# Side-chain recognition between a minibinder and a bacterial phosphoesterase domain

Target, a bacterial calcineurin-like phosphoesterase domain-containing protein: MNLIGIMADSHGDVKSMVAGIAALRALGCEPLFHLGDICDSAYPQTTEACVALLRDHDVLAIKGNNEHTVSVNYAGQESPVVSDATALYMGRLPLVRTFFGALFAHSLPFEKELGLSAMVRTMETAEARAFFNCYPHGLLFRGHSHTPQLLWQEKGKILTEAIAPDQQLHLVDRLPCVVTCGALVDGLCMVWQPEDGWIRSIACS

Starting minibinder, 73 residues: MTEEEKKELLDFLDETLEKADKKQMKEIMRFLINTLKGKEQKKLANEYYEKKYGIKFKLDENGFVYDWEELEQ

This is the structural model for those sequences.
């Protein structure tokens, strides 16, 4: 049985990343995914440490808005905030990953490049319908909004359900769906068991 | 920087902020300071924001924002 660890939105908080990684590893999760906004471009001083944690623990990461800002918008500075290796790592992060038939993205799985328009887009009803039309049996894990929730479709209606800390939900009768992972800065992460089709929100700090 | 380059930078900063609300202004100011390529430019922008808008950003040794304070007017 596979247990997949999912975390997001650490925003430069090294302690919350340590706690999330430790909690998911203690549950036996492998692999681990970080859905983006690893660093905080507004206060980027901890970026190097956050990236080192992901690399040291073999966490599979996705590029968020903050990674684009640090690797692209802050490039070429007289006194850089991150090493060249860290900037390159962040700049080469994928926008989408797939694993066990699920998609993993920071916010929207359709963007080919991050930019101002990609930064402001959210998962609204129109975006959800586009995902369901393109992926009629799809499962998307996302971050960005920090509020853990399940979004799915029944008879043409878009439905939402909040996911409480430590709550477990079965996805089998709710595909296609979108799962928003809680934020590490809020002390939350998530486990996905793909064979039996359940997710569980984890209060990790 | 030449005086002409300094004026162009300051005019750009003012035009960018003219349409922002107070929350947006701080976010925009921080982004602009962090994206400027040189320490002298970052320092000039920070001093300008302090004088004009009463917001002082605290910069690390590389010129990146790590904190801020709002000065009473």
């Amino acid at each position: 049985m596979n247990l997949i660890g999912i975390m997001a939105d650490s925003h430069g908080d090294v302690k919350s990343m340590v706690a999330g990684i430790a909690a998911l590893r203690a549950l036996g999760c492998e692999p681990l995914f970080h859905l983006g906004d690893i660093c905080d471009s507004a206060y980027p001083q901890t970026t190097e440490a956050c990236v080192a944690l992901l690399r040291d623990h073999d966490v599979l990461a996705i590029k968020g808005n903050n990674e684009h800002t640090v690797s692209v918008n802050y490039a070429g500075q007289e006194s850089p905030v991150v090493s060249d290796a860290t900037a390159l790592y962040m700049g080469r992060l994928p926008l989408v990953r797939t694993f066990f038939g699920a998609l993993f993205a920071h916010s929207l799985p359709f963007e080919k490049e991050l930019g101002l328009s990609a930064m402001v887009r959210t998962m609204e009803t129109a975006e959800a319908r586009a995902f369901f039309n393109c992926y009629p049996h799809g499962l998307l894990f996302r971050g960005h909004s920090h509020t853990p929730q399940l979004l799915w479709q029944e008879k043409g209606k878009i439905l939402t359900e909040a996911i409480a800390p430590d709550q477990q939900l079965h996805l089998v009768d709710r595909l296609p769906c979108v799962v928003t992972c809680g934020a590490l800065v809020d002390g939350l992460c998530m486990v996905w068991q793909p064979e039996d089709g359940w997710i569980r929100s984890i209060a990790c700090s | 920087m030449t005086e002409e380059e300094k004026k162009e930078l300051l005019d750009f900063l003012d035009e960018t902020l003219e349409k922002a609300d107070k929350k947006q202004m701080k976010e925009i100011m921080r982004f602009l300071i962090n994206t400027l390529k040189g320490k002298e430019q970052k320092k000039l922008a920070n001093e300008y924001y302090e004088k004009k808008y009463g917001i002082k950003f605290k910069l690390d040794e590389n010129g990146f924002v790590y904190d801020w304070e709002e000065l009473e007017q």

The site comprised the target's loop from S41 to Q45, its helical residues N73 and Y74, and the loop from A75 to V81. Each mutant was compared with the working design, the best one up to that point. However plausible, all structures and binding effects here were computed, not measured.

## K37->Y

The predicted verdict on K37->Y was a greatly impaired binder. In a binder loop, K37 had hydrogen-bonded to the backbone of target A75 and paired main chains with E78. The mutant had no reliable pose, perhaps because a rigid ring could not reproduce lysine's flexible reach.

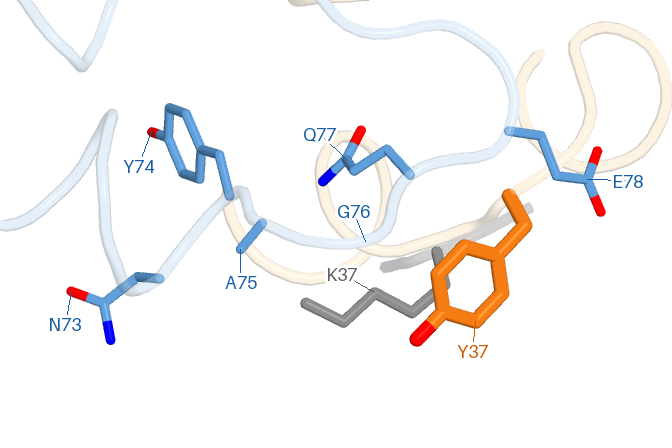
K37->Y overlaid on the earlier pose near target N73 to E78, with the old side chain gray, the new one orange and target residues blue. Here and below, any dashes link polar atoms that lie close in one sampled model; the discussion ignores those that don't recur across predictions.

## V65->H

V65->H was expected to come out far behind the working design. This binder loop residue had rested against target Y43 while its backbone hydrogen-bonded to Q45. No dependable complex emerged, suggesting that a larger, polar ring fitted poorly where compact valine had sat.

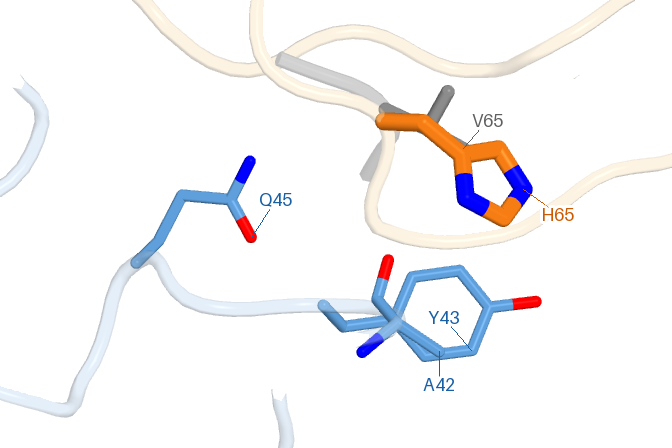
V65->H overlaid on the earlier pose near target A42, Y43 and Q45.

## R30->L

Following R30->L, modelled binding was much weaker. From the binder's second helix, R30 had packed against target A42 and Y43 and hydrogen-bonded to Y43. Leucine's side chain cannot form such a bond, which may explain why the mutant found no convincing pose.

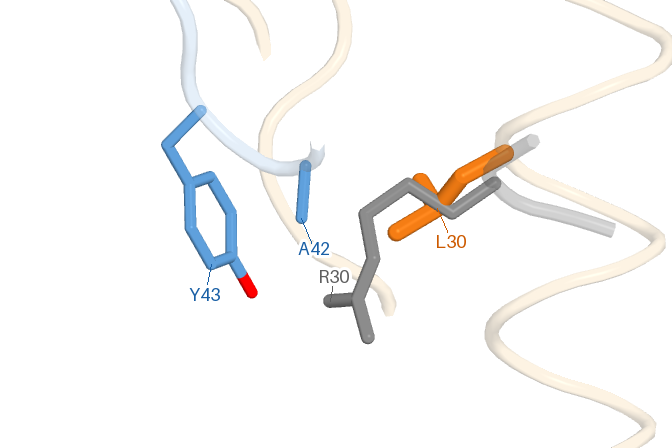
R30->L overlaid on the earlier pose near target A42 and Y43.

## K37->E

K37->E was annotated as strongly affinity-reducing in the predictions, and its placement was uncertain. Glutamate could not donate lysine's hydrogen bond to the backbone of target A75, and its negative charge was probably unwelcome beside E78.

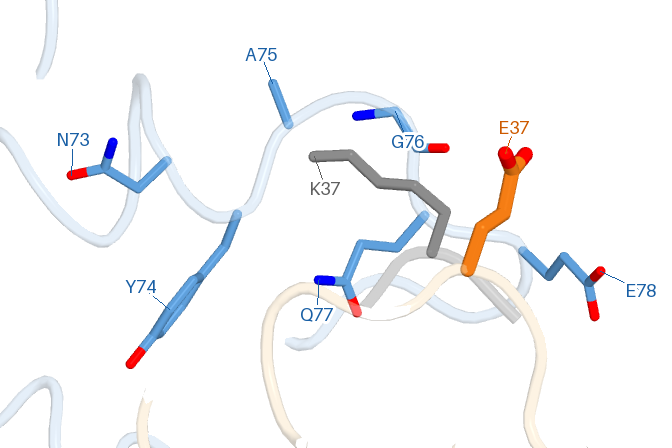
K37->E overlaid on the earlier pose near target N73 to E78.

## F64->N

The computed call on F64->N was highly unfavorable. From a binder loop, F64 had packed against target P44, Y74, Q77 and V81, bridging both segments of the site, while its backbone hydrogen-bonded to Q45. Small, polar asparagine presumably could not cover this largely nonpolar patch, and no trustworthy pose resulted.

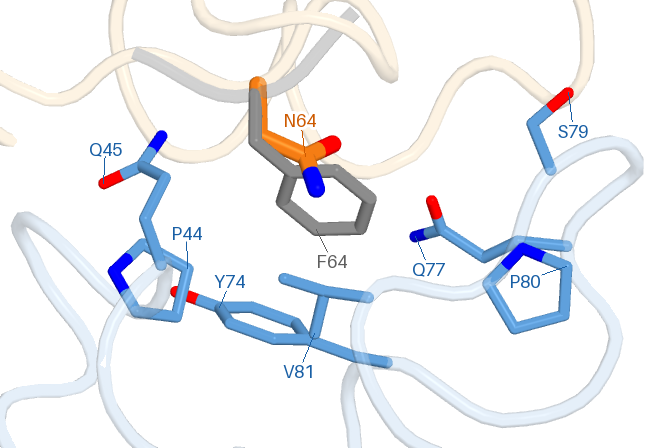
F64->N overlaid on the earlier pose among target P44, Y74, Q77, V81 and neighbors.

## G38->R

G38->R yielded a greatly improved binder by prediction and became the working design. Glycine and arginine at this binder loop position both merely grazed target E78, so contacts did not explain the gain. Attraction between opposite charges was one possibility.

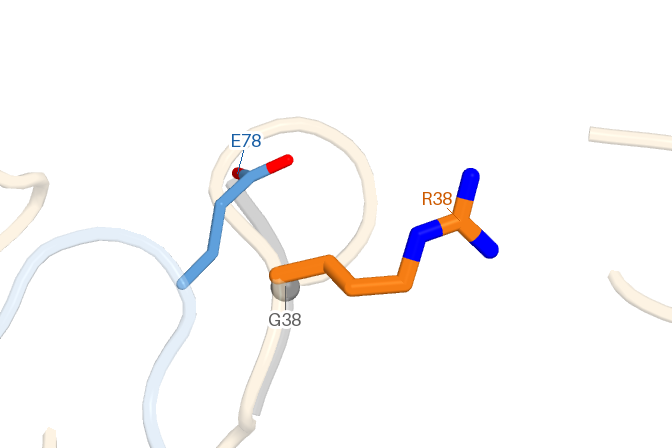
G38->R beside target E78.

## R30->H

R30->H was predicted to finish ahead of the working design and was carried forward. Histidine kept the packing on target A42 and Y43 but exchanged the hydrogen bond to Y43 for one to the backbone of A42. Elsewhere, binder F31 and D60 lost packing on target Y74 and Q45, respectively. Together with the leucine mutant, this suggested that the position needed both packing and hydrogen bonding.

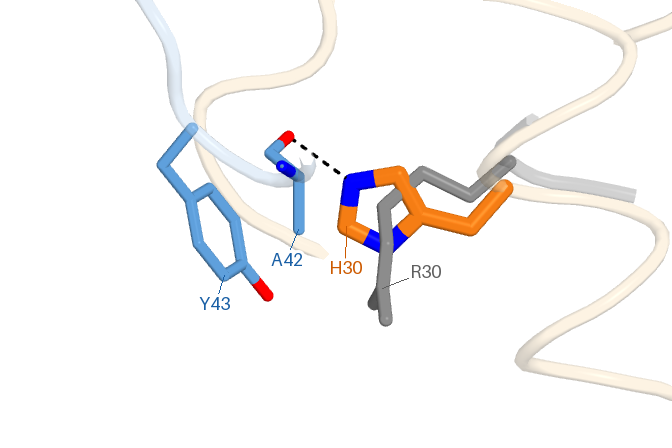
R30->H beside target A42 and Y43.

## F64->A

After F64->A, the binder was expected to bind far more weakly. It adopted a different pose, with alanine only brushing target N73. A methyl group was apparently too small to replace the ring's packing on P44, Y74, Q77 and V81.

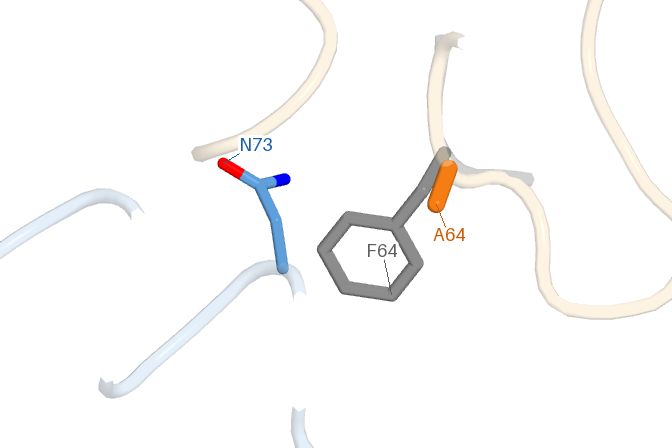
F64->A near target N73, with the old binder overlaid on the new pose.

## N34->D

The computed annotation for N34->D was sharply affinity-reducing. In the binder's second helix, N34 had hydrogen-bonded to the backbones of target S41 and A42, bonded to and packed on Y74, and reached Q77 through its own backbone. The mutant sat differently, with D34 packing on N73 and making a main-chain bond to it. Aspartate has nearly the same shape but is charged and lacks the amide's donor group, which probably broke the network.

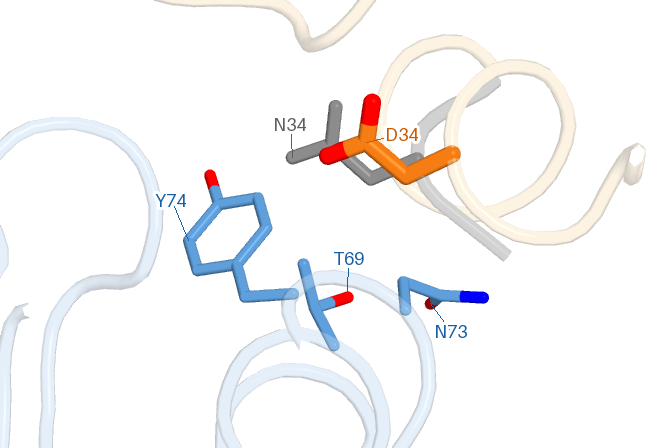
N34->D near target T69, N73 and Y74, with the old binder overlaid on the new pose.

## F31->G

For predicted binding, F31->G was judged very unfavorable. In the working design, this residue of the binder's second helix lay against target S41 and A42. Glycine gave no credible pose, plausibly because it both removed side-chain bulk and loosened the helix.

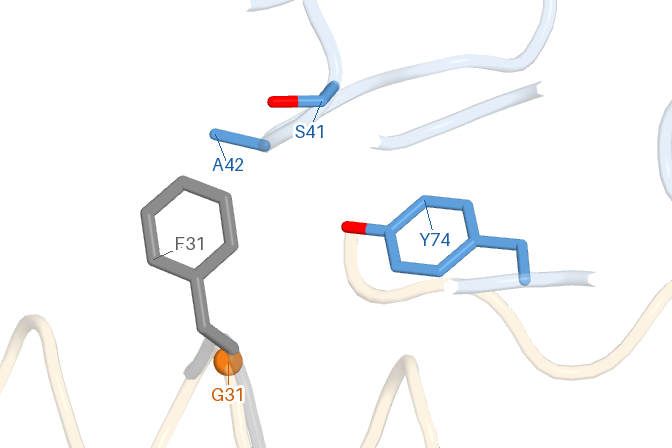
F31->G overlaid on the earlier pose near target S41, A42 and Y74.

## Y66->I

The modelled verdict on Y66->I was a severely impaired binder. Y66, in the binder's second strand, had only skimmed target Y43 and Q45, whereas isoleucine packed on Q45. The closer contact did not account for the loss; tyrosine may have supported the binder's own fold.

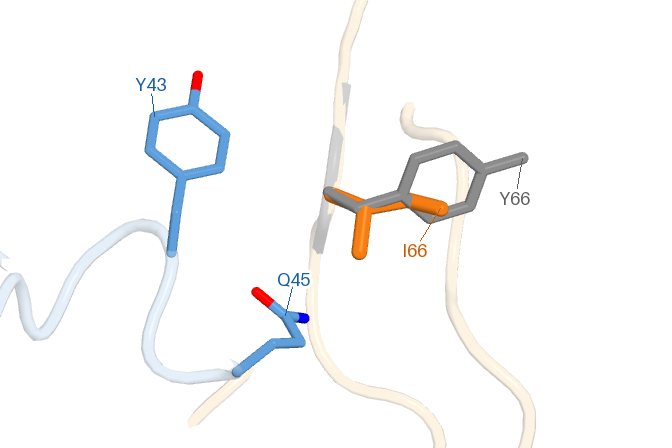
Y66->I beside target Y43 and Q45.

## F31->L

F31->L was expected to come out about level with the working design and was not adopted. Leucine gave up the packing on target S41 and A42 and just reached Y74. Those contacts thus seemed dispensable, provided a sizeable hydrophobic residue remained in the helix.

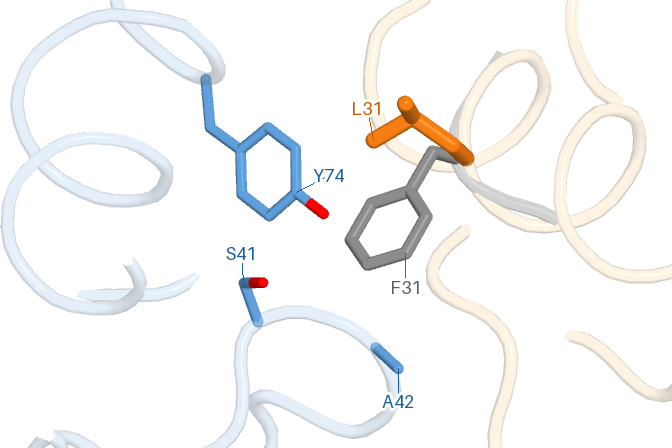
F31->L near target S41, A42 and Y74.

## Q24->Y

Following Q24->Y, predicted binding was stronger, and the mutation joined the working design. Neither residue at this position in the binder's second helix made lasting contact with the target, so the interface offered no explanation.

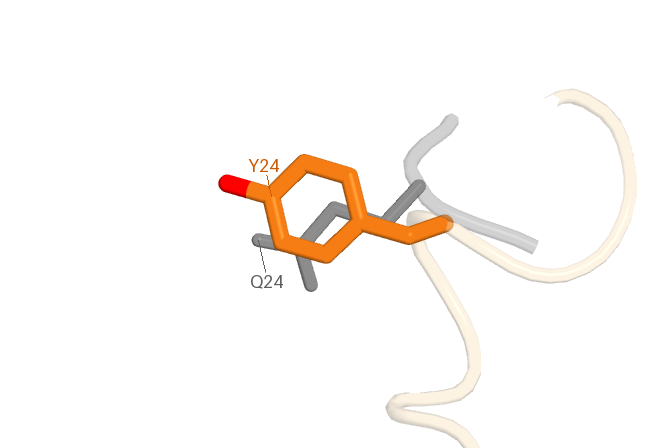
Q24->Y, with no target residue close enough to be drawn.

## F64->T

F64->T was annotated as heavily affinity-reducing in the model, with no well-defined pose. Short, branched and partly polar, threonine seemed unable to span target P44, Y74, Q77 and V81 as phenylalanine had.

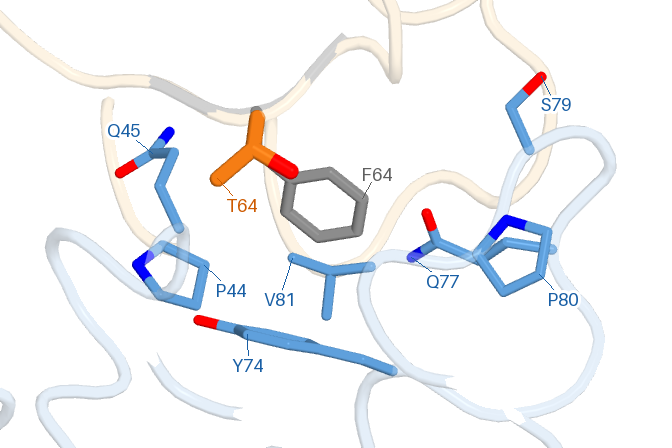
F64->T overlaid on the earlier pose among target P44, Y74, Q77, V81 and neighbors.

## K37->H

The predicted call on K37->H was decidedly unfavorable, and the mutant could not be placed reliably. By now, binder K37 hydrogen-bonded to the backbones of both target N73 and A75, packed on Q77 and retained its main-chain pairing with E78. Histidine can donate hydrogen bonds but, like tyrosine and glutamate, lacks a long, flexible arm ending in a positive charge, the likely requirement here.

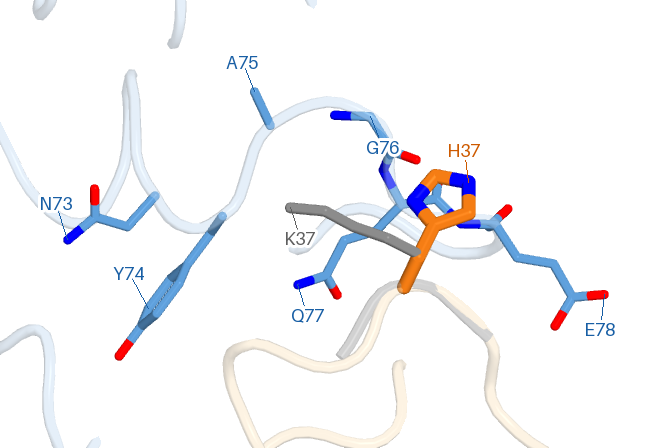
K37->H overlaid on the earlier pose near target N73 to E78.

## F64->Q

F64->Q gave a much impaired binder by prediction, without a dependable pose. Glutamine offered more length than asparagine, but its polar amide was probably a poor substitute for the ring against target P44, Y74 and V81.

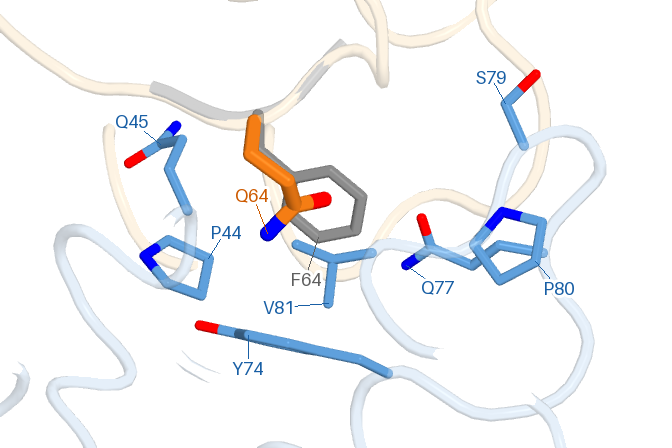
F64->Q overlaid on the earlier pose among target P44, Y74, Q77, V81 and neighbors.

## F64->N, revisited

Made in the current working design, F64->N was again expected to fall far behind, and again lacked a reliable pose. The mutations acquired at binder positions 24, 30 and 38 evidently could not compensate for removing the ring.

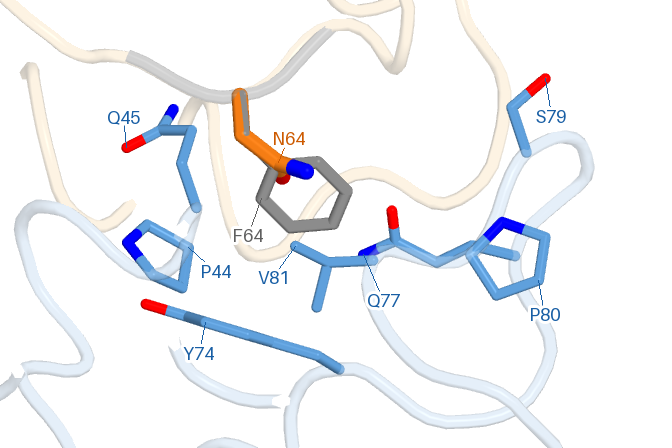
F64->N overlaid on the earlier pose among target P44, Y74, Q77, V81 and neighbors.

## F64->M

After F64->M, modelled binding was about as strong as before, and the working design kept phenylalanine. Methionine preserved the packing on target P44, Y74 and V81, though not the Q77 contact or the backbone bond to Q45. Meanwhile, binder N62 gained a hydrogen bond to target S79, and binder V65 gained packing on Y43. The series suggested that nonpolar bulk mattered more than aromaticity.

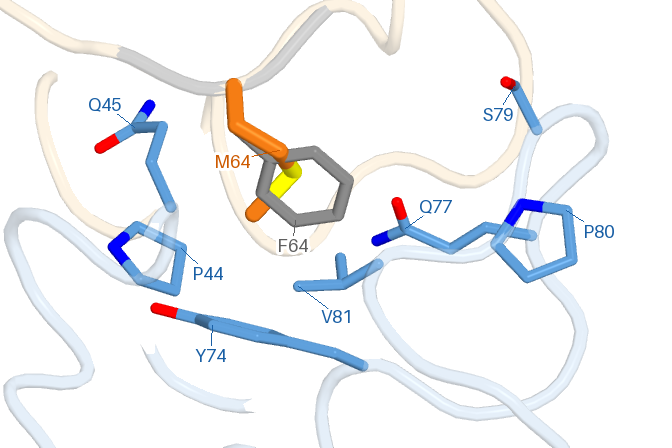
F64->M among target P44, Y74, Q77, V81 and neighbors.

## The resulting design

The best design combined Q24->Y, R30->H and G38->R: MTEEEKKELLDFLDETLEKADKKYMKEIMHFLINTLKRKEQKKLANEYYEKKYGIKFKLDENGFVYDWEELEQ

It was predicted to bind far better than the starting minibinder, with a confidently modelled interface.

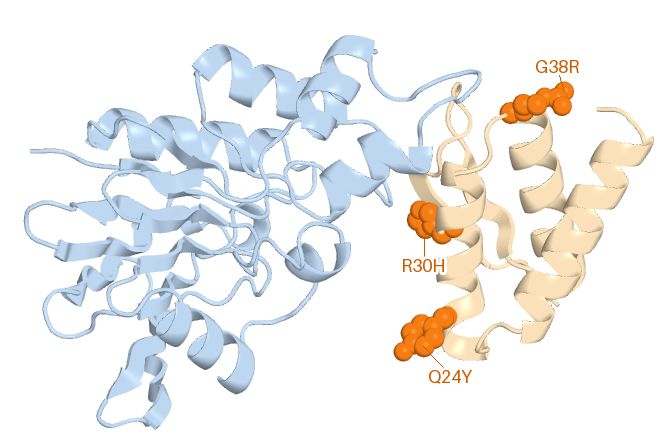
The final complex, with the target pale blue, the binder pale orange and the side chains changed from the start as orange spheres.

## What the target asked of a binder

The predictions favored a large hydrophobic residue, phenylalanine or methionine, at binder position 64, against target P44, Y74 and V81. They also favored side chains able to hydrogen-bond to the target's backbone: histidine at 30 for A42, asparagine at 34 for S41 and A42, and lysine at 37 for N73 and A75. Around these, the main chain of binder residues 34 to 37 and 39 engaged target Q77 and E78, while binder K42 bonded to Q77, and D60, F64 and V65 to Q45.

Phenylalanine or leucine suited binder position 31, and valine 65. Arginine at 38 and tyrosine at 24 and 66 were preferred for reasons the contacts left unexplained. The predictions argued against small or polar residues at 64, acidic ones at 34 or 37, rings at 37, histidine at 65, leucine at 30, glycine at 31 and isoleucine at 66.